Student: The target is a STAS/SEC14 domain-containing protein from a Cytophagales bacterium.

Target sequence: MVQTSEVLFENRSITLAWDHKGQFLHVEWKGFANNEGYREILLKQIELTREKRARRILYDLRNMGVVSRDNQAYTNEEYFPAVSRAGNKVAAIVVPENVFGEMSVSAIMGARNEALFQAQIFDDPGPAKAWLEKT

Starting binder: MSRRERRRRLRRRILQRAYEVALDVLDAQEEVIEELDDEEEIEEAEEIIERAYRVSAEAIERYVESL

Tutor: Every structure and every effect on binding here is a computed prediction, not a measurement.

Student: The first step mutates the binder with L15M and A57V. Leu15 rests on the target's Met103, and Ala57 on its Phe100. What happens?

Tutor: The pair is predicted to be harmful, so the starting design remains the incumbent, the best so far. Met15 shifts to target Val99, while Val57 leaves Phe100 and only grazes target Asn98. Valine may be too bulky for alanine's spot, though either mutation could be responsible.

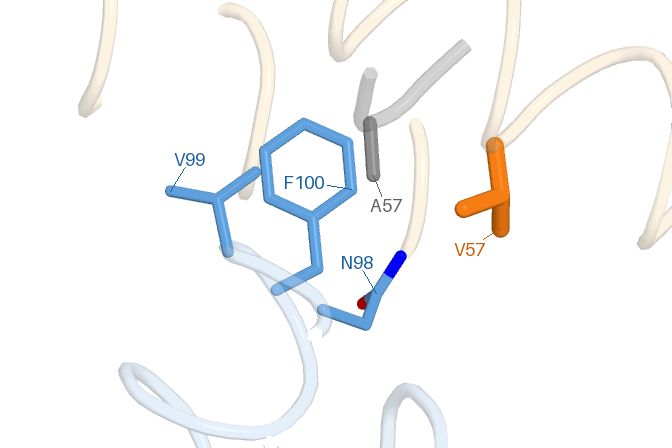
A57V beside target Asn98, Val99 and Phe100, with the old side chain gray, the new one orange and target residues blue. These views use one predicted model apiece and draw its polar contacts as dashes; only those that persist from model to model count as bonds in the text.

Student: What about L23I, L26E and E47Q? Leu23 lies against target Arg69, Leu26 against target Phe32, Val66 and Ser68, and Glu47 just reaches target Arg12.

Tutor: This is a far poorer predicted binder, with no reliable placement on the target. There are no new contacts to read, but putting a charge into Leu26's largely nonpolar site is a plausible cause.

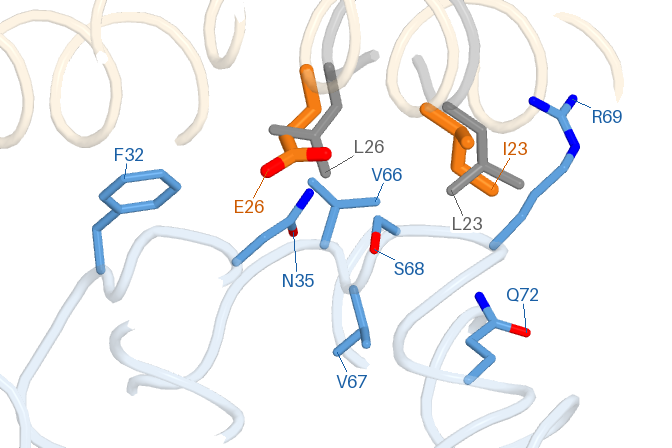
L26E and L23I with target Phe32, Val66, Ser68 and Arg69.

Student: Next come E20K and L26F. Glu20 has a backbone hydrogen bond with target Arg69, and Leu26 occupies the site just described.

Tutor: They are predicted to destabilize the complex. Phe26 keeps leucine's partners, but Lys20 hardly meets Arg69, and binder Glu46 loses its salt bridge to target Arg12. Lysine may be repelled by Arg69, or the larger ring may shift the fit.

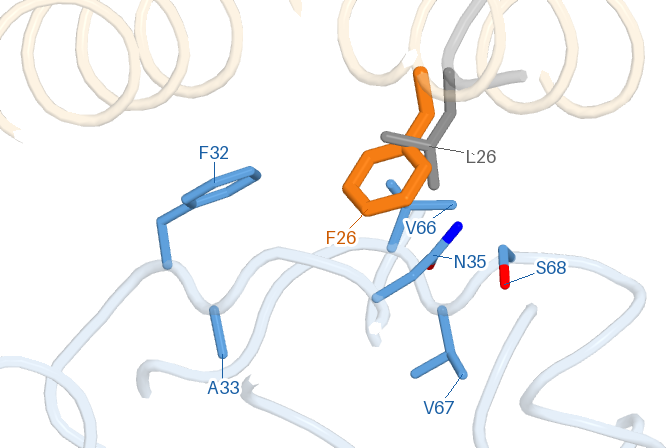
L26F among target Phe32, Val66 and Ser68.

Student: And E20D, E34D and S56A? Glu20 has that backbone bond, Glu34 has no lasting target contact, and Ser56 brushes target Phe100.

Tutor: These are predicted to be helpful, and all three carry forward into a new incumbent. Asp20 keeps the bond, Asp34 stays clear of the target, and Ala56 still only brushes Phe100, so the contacts don't explain the gain. Alanine may steady the second helix, but its effect isn't isolated.

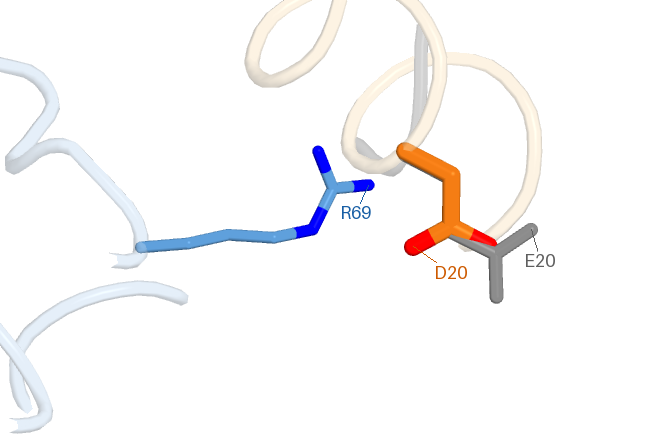
E20D next to target Arg69.

Student: From there, what do Y19F and S66T do? Tyr19 hydrogen-bonds to target Gln72 and lies against target Phe100, Met103 and Ser104. Binder Ser66 has no regular partner on the target.

Tutor: They give a poorer predicted binder. Phe19 preserves the packing but cannot bond to Gln72, and Thr66 remains uninvolved. Binder Ala18 also loses Phe100, although binder Leu15 and Glu61 gain contacts. The tyrosine hydroxyl probably matters.

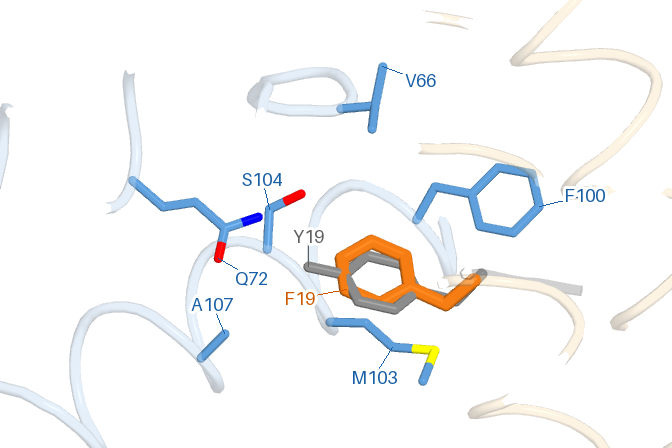
Y19F with target Gln72, Phe100, Met103 and Ser104.

Student: How about L15V and E61Q? In the incumbent, Leu15 only skims target Val99 and Met103, while Glu61 leans on Val99.

Tutor: The combination is predicted to be harmful. Val15 settles against Met103, but Gln61 nearly loses Val99, and binder Ile60 comes off target Phe100. Looser packing along the second helix may outweigh the gain on the first.

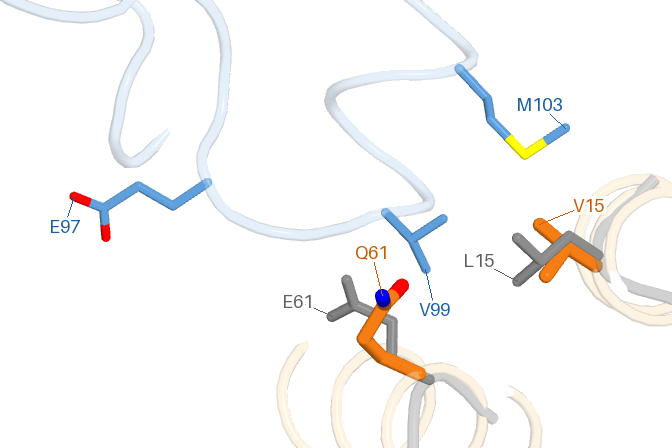
L15V and E61Q near target Glu97, Val99 and Met103.

Student: Now L26I, E46R and E61D. Leu26 and Glu61 have the partners already described. Glu46 forms a salt bridge with target Arg12, touches target Phe32 and Asn34, and hydrogen-bonds to Asn34's side chain and backbone.

Tutor: This step is predicted to destabilize the complex greatly. Arg46 holds on to Asn34 alone, Ile26 loses target Ser68, and binder Tyr53 leaves target Phe100, while Asp61 still meets target Val99. A positive charge near Arg12 is one suspect, and the altered branching at position 26 another.

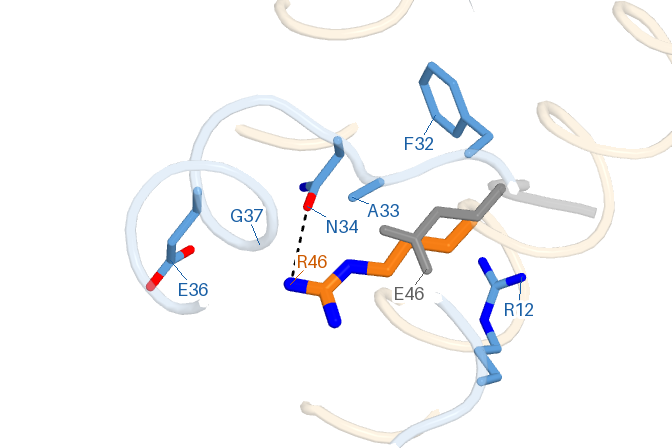
E46R beside target Arg12, Phe32 and Asn34.

Student: What follows from D20N and E43Y? Asp20 has the backbone bond with target Arg69, and Glu43 sits against target Arg12.

Tutor: The result is a poorer predicted binder. Asn20 and Tyr43 retain those contacts, leaving no clear structural explanation. Each mutation removes a negative charge near a target arginine, which might weaken longer-range attraction.

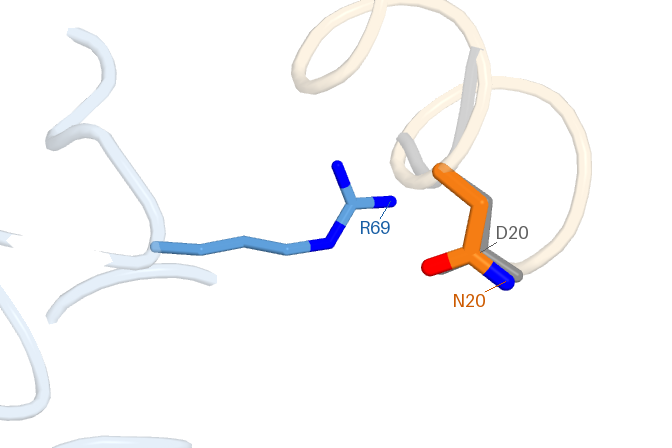
D20N alongside target Arg69.

Student: Suppose those two positions take D20Y and E43Q, together with E61F, where Glu61 touches target Val99.

Tutor: That is predicted to be very harmful. Gln43 stays on target Arg12, but Tyr20 scarcely reaches target Arg69, and Phe61 finds no stable contact. Losses at separate parts of the interface may add up, as may the removal of three acidic side chains.

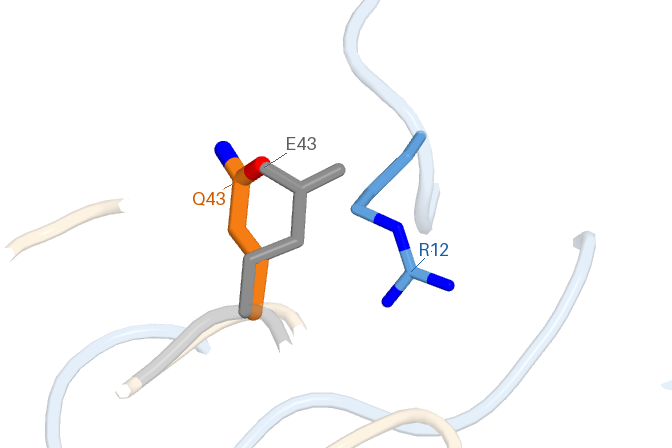
E43Q next to target Arg12.

Student: E43Q appears again, now with L26G. Glu43 meets target Arg12, and Leu26 nestles among target Phe32, Val66 and Ser68. How does it fare?

Tutor: It is a much poorer predicted binder. Gln43 again keeps Arg12, but Gly26 has no steady contact, and binder Leu23 picks up Val66 and Ser68. Glycine probably leaves a cavity and loosens the helix, though E43Q may contribute.

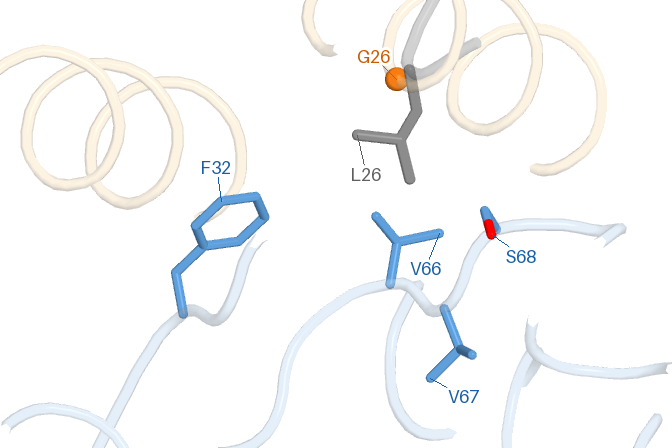
L26G with target Phe32, Val66, Val67 and Ser68.

Student: What of Y19R, D20G and D24Y? Tyr19 spans the target's Gln72 and its Phe100 patch. Asp20 has its backbone bond with target Arg69, and Asp24 forms a salt bridge with that arginine.

Tutor: They are predicted to destabilize the complex severely, and no trustworthy bound arrangement emerges. Losing the aromatic packing, removing the salt bridge and putting glycine in a helix could each play a part.

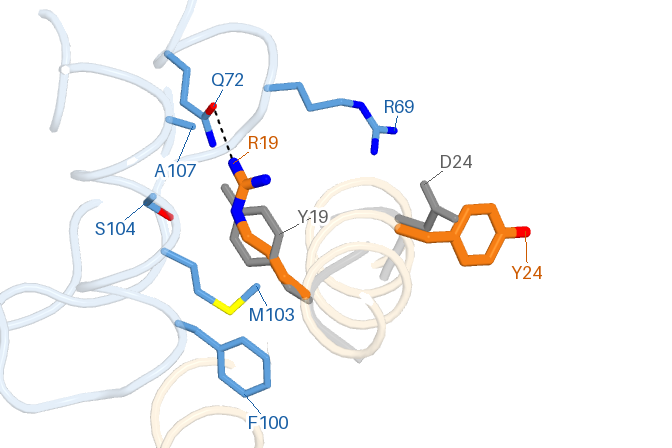
Y19R and D24Y near target Arg69, Gln72, Phe100 and Met103.

Student: Then D20A and E46I? Asp20 bonds with target Arg69, while Glu46 pairs with target Arg12, touches target Phe32 and hydrogen-bonds to target Asn34.

Tutor: These are predicted to be harmless, about level with the incumbent, which stays. Ala20 keeps the backbone bond. Ile46 lies against Phe32 and Asn34 without the salt bridge or hydrogen bonds, and binder Ala18 loses target Phe100. Glu46's polar contacts therefore seem dispensable, at least in this combination.

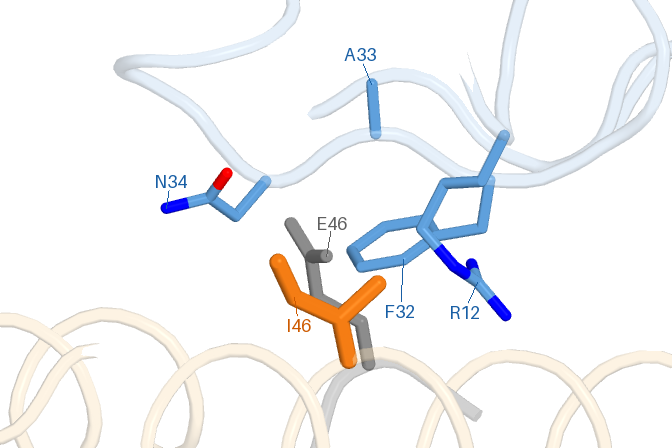
E46I among target Arg12, Phe32, Ala33 and Asn34.

Student: The next step pairs Y19R with D20M. Tyr19 engages target Gln72, Phe100, Met103 and Ser104, and Asp20 engages target Arg69.

Tutor: This yields a far poorer predicted binder. Met20 keeps the backbone bond, and Arg19 still bonds to Gln72 and touches Met103, but it loses Phe100 and Ser104. Binder Ala18 also leaves Phe100, while Ala56 moves onto it. A bond to Gln72 apparently cannot make up for the missing ring.

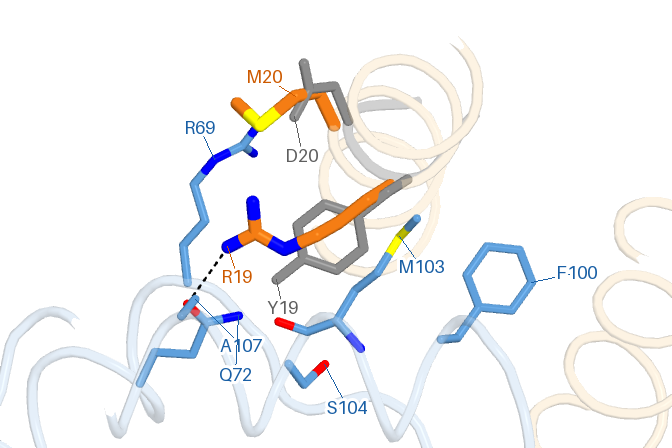
Y19R and D20M with target Arg69, Gln72, Phe100 and Met103.

Student: And Y19M with E46Y? Tyr19 has those same partners, and Glu46 contacts target Arg12, Phe32 and Asn34.

Tutor: The pair is predicted to be strongly harmful. Met19 keeps the packing and adds target Val66, but lacks the bond to target Gln72. Tyr46 touches Phe32 and Asn34 without polar bonds. Binder Glu30 and Ile33 lose Asn34, and Glu30 also loses its hydrogen bond to target Asn35's backbone. The bulky Tyr46 may push these neighbors away, compounding the loss at position 19.

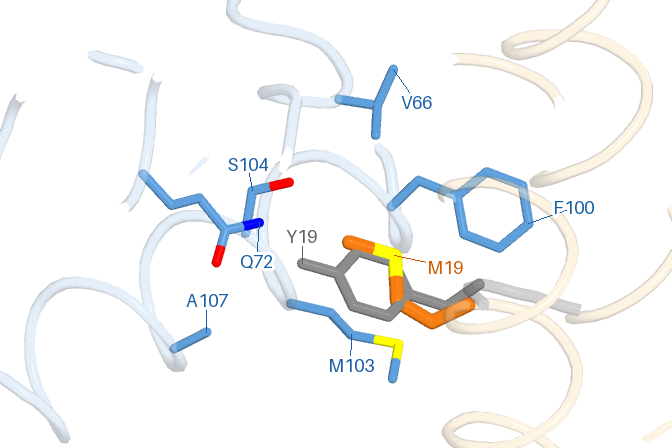
Y19M beside target Val66, Gln72, Phe100 and Met103.

Student: What do L23R and E30A bring? Leu23 rests on target Arg69. Glu30 lies against target Asn34 and Asn35 and bonds to the latter's backbone.

Tutor: They are predicted to destabilize the complex sharply. Arg23 contacts target Ser68 and Arg69, bringing like charges together, and binder Asp20 loses its bond to Arg69. Ala30 only grazes Asn35. Repulsion and lost hydrogen bonds likely outweigh a new bond from binder Asp27 to Ser68.

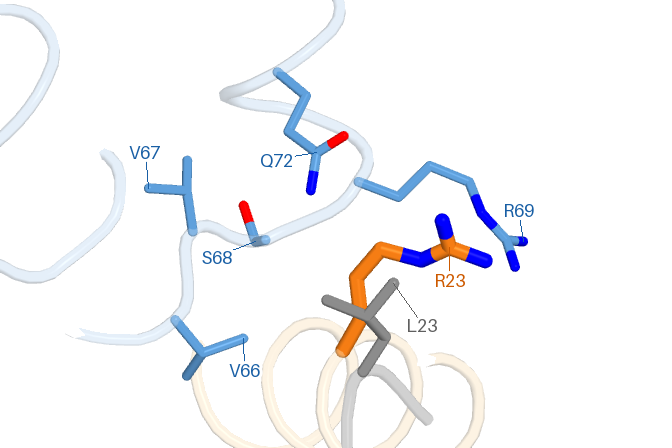
L23R near target Val66, Ser68, Arg69 and Gln72.

Student: How about A18V, E46R and E47Q? Ala18 touches target Phe100. Glu46 engages target Arg12, Phe32 and Asn34, while Glu47 just skims Arg12.

Tutor: Together they make a poorer predicted binder. Val18 stays on Phe100, but binder Tyr19 loses it, perhaps through crowding. Arg46 touches Phe32 and bonds to its backbone, giving up Arg12 and Asn34, and Gln47 remains marginal. Both steps containing Arg46 fare badly, which suggests that a long, positive side chain is unwelcome near Arg12.

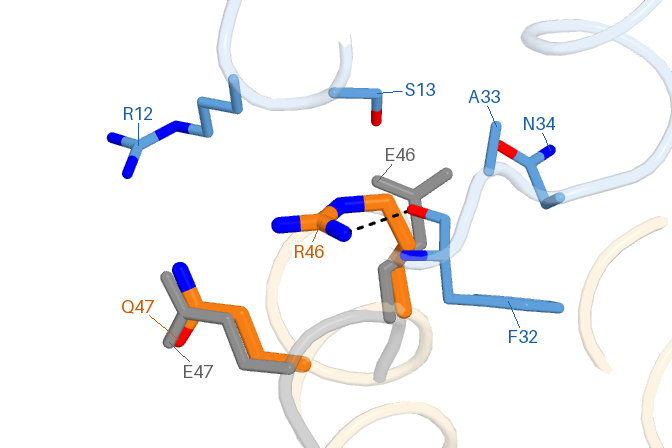
E46R and E47Q with target Arg12, Phe32 and Asn34.

Student: Next are Y19D and D24Y. Tyr19 covers the target's Phe100 patch and bonds to its Gln72, and Asp24 pairs with target Arg69.

Tutor: These are predicted to be highly harmful, and the binder cannot be placed with any certainty. Presumably aspartate suits the hydrophobic patch poorly, while tyrosine cannot replace the salt bridge.

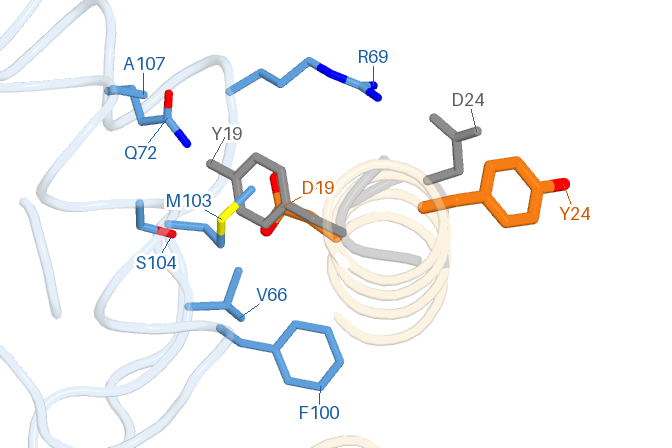
Y19D and D24Y near target Arg69, Gln72, Phe100 and Met103.

Student: What about E46T and I48S? Glu46 has its salt bridge to target Arg12 and its contacts with target Phe32 and Asn34. Ile48 makes no sustained contact with the target.

Tutor: They are predicted to stabilize the complex, and both pass into the new incumbent. Thr46 rests on Phe32 and hydrogen-bonds to Asn34, Ser48 stays out of the interface, and binder Ile33 loses Asn34. Arg12 now forms salt bridges with binder Glu43 and Glu47. Threonine may offer a compact mix of packing and hydrogen bonding while nearby acids satisfy the arginine, though I48S could share the credit.

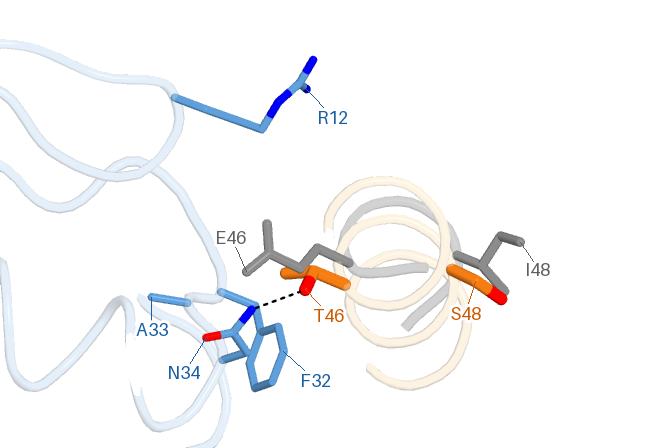
E46T and I48S with target Arg12, Phe32, Ala33 and Asn34.

Student: Which design is best overall?

Tutor: This incumbent, carrying E20D, E34D, E46T, I48S and S56A. It is a far better predicted binder than the start, and its interface is modelled with confidence.

Final binder: MSRRERRRRLRRRILQRAYDVALDVLDAQEEVIDELDDEEEIEEATESIERAYRVAAEAIERYVESL

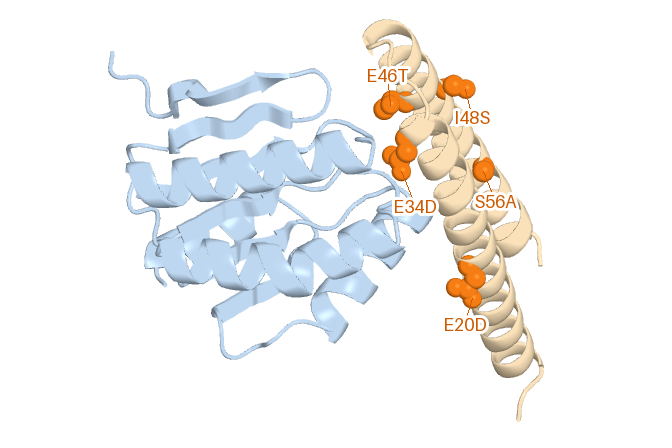
The whole final complex, with the target pale blue, the binder pale orange and side chains that differ from the start as orange spheres.

Student: So what does this target want from a binder?

Tutor: The mutations come in groups, so lessons about single positions are inferences. On the first helix, the predictions favor tyrosine at 19, with its ring on target Phe100 and Met103 and its hydroxyl at target Gln72. They also favor leucine at 26, against target Phe32, Val66 and Ser68. Binder Ala18, Ala22, Tyr53, Ala57 and Ile60 complete the packing around Phe100, and steps that enlarge Ala18 or Ala57 fare worse.

Around that core, they favor acidic side chains facing the target's arginines: binder Asp24 and Asp27 at Arg69, with Leu23 packed against it, and binder Glu43 and Glu47 at Arg12. Binder Glu30 and Glu50 bond to the target backbone at Asn35 and Phe32, respectively. Position 46 seems to need no charge, and a compact residue such as threonine suits it.

The predictions argue against charged residues at 19 or 26, glycine at 26, a bulky ring at 46, removing the acid at 24, and positive charges at 20, 23 or 46, close to the target's arginines.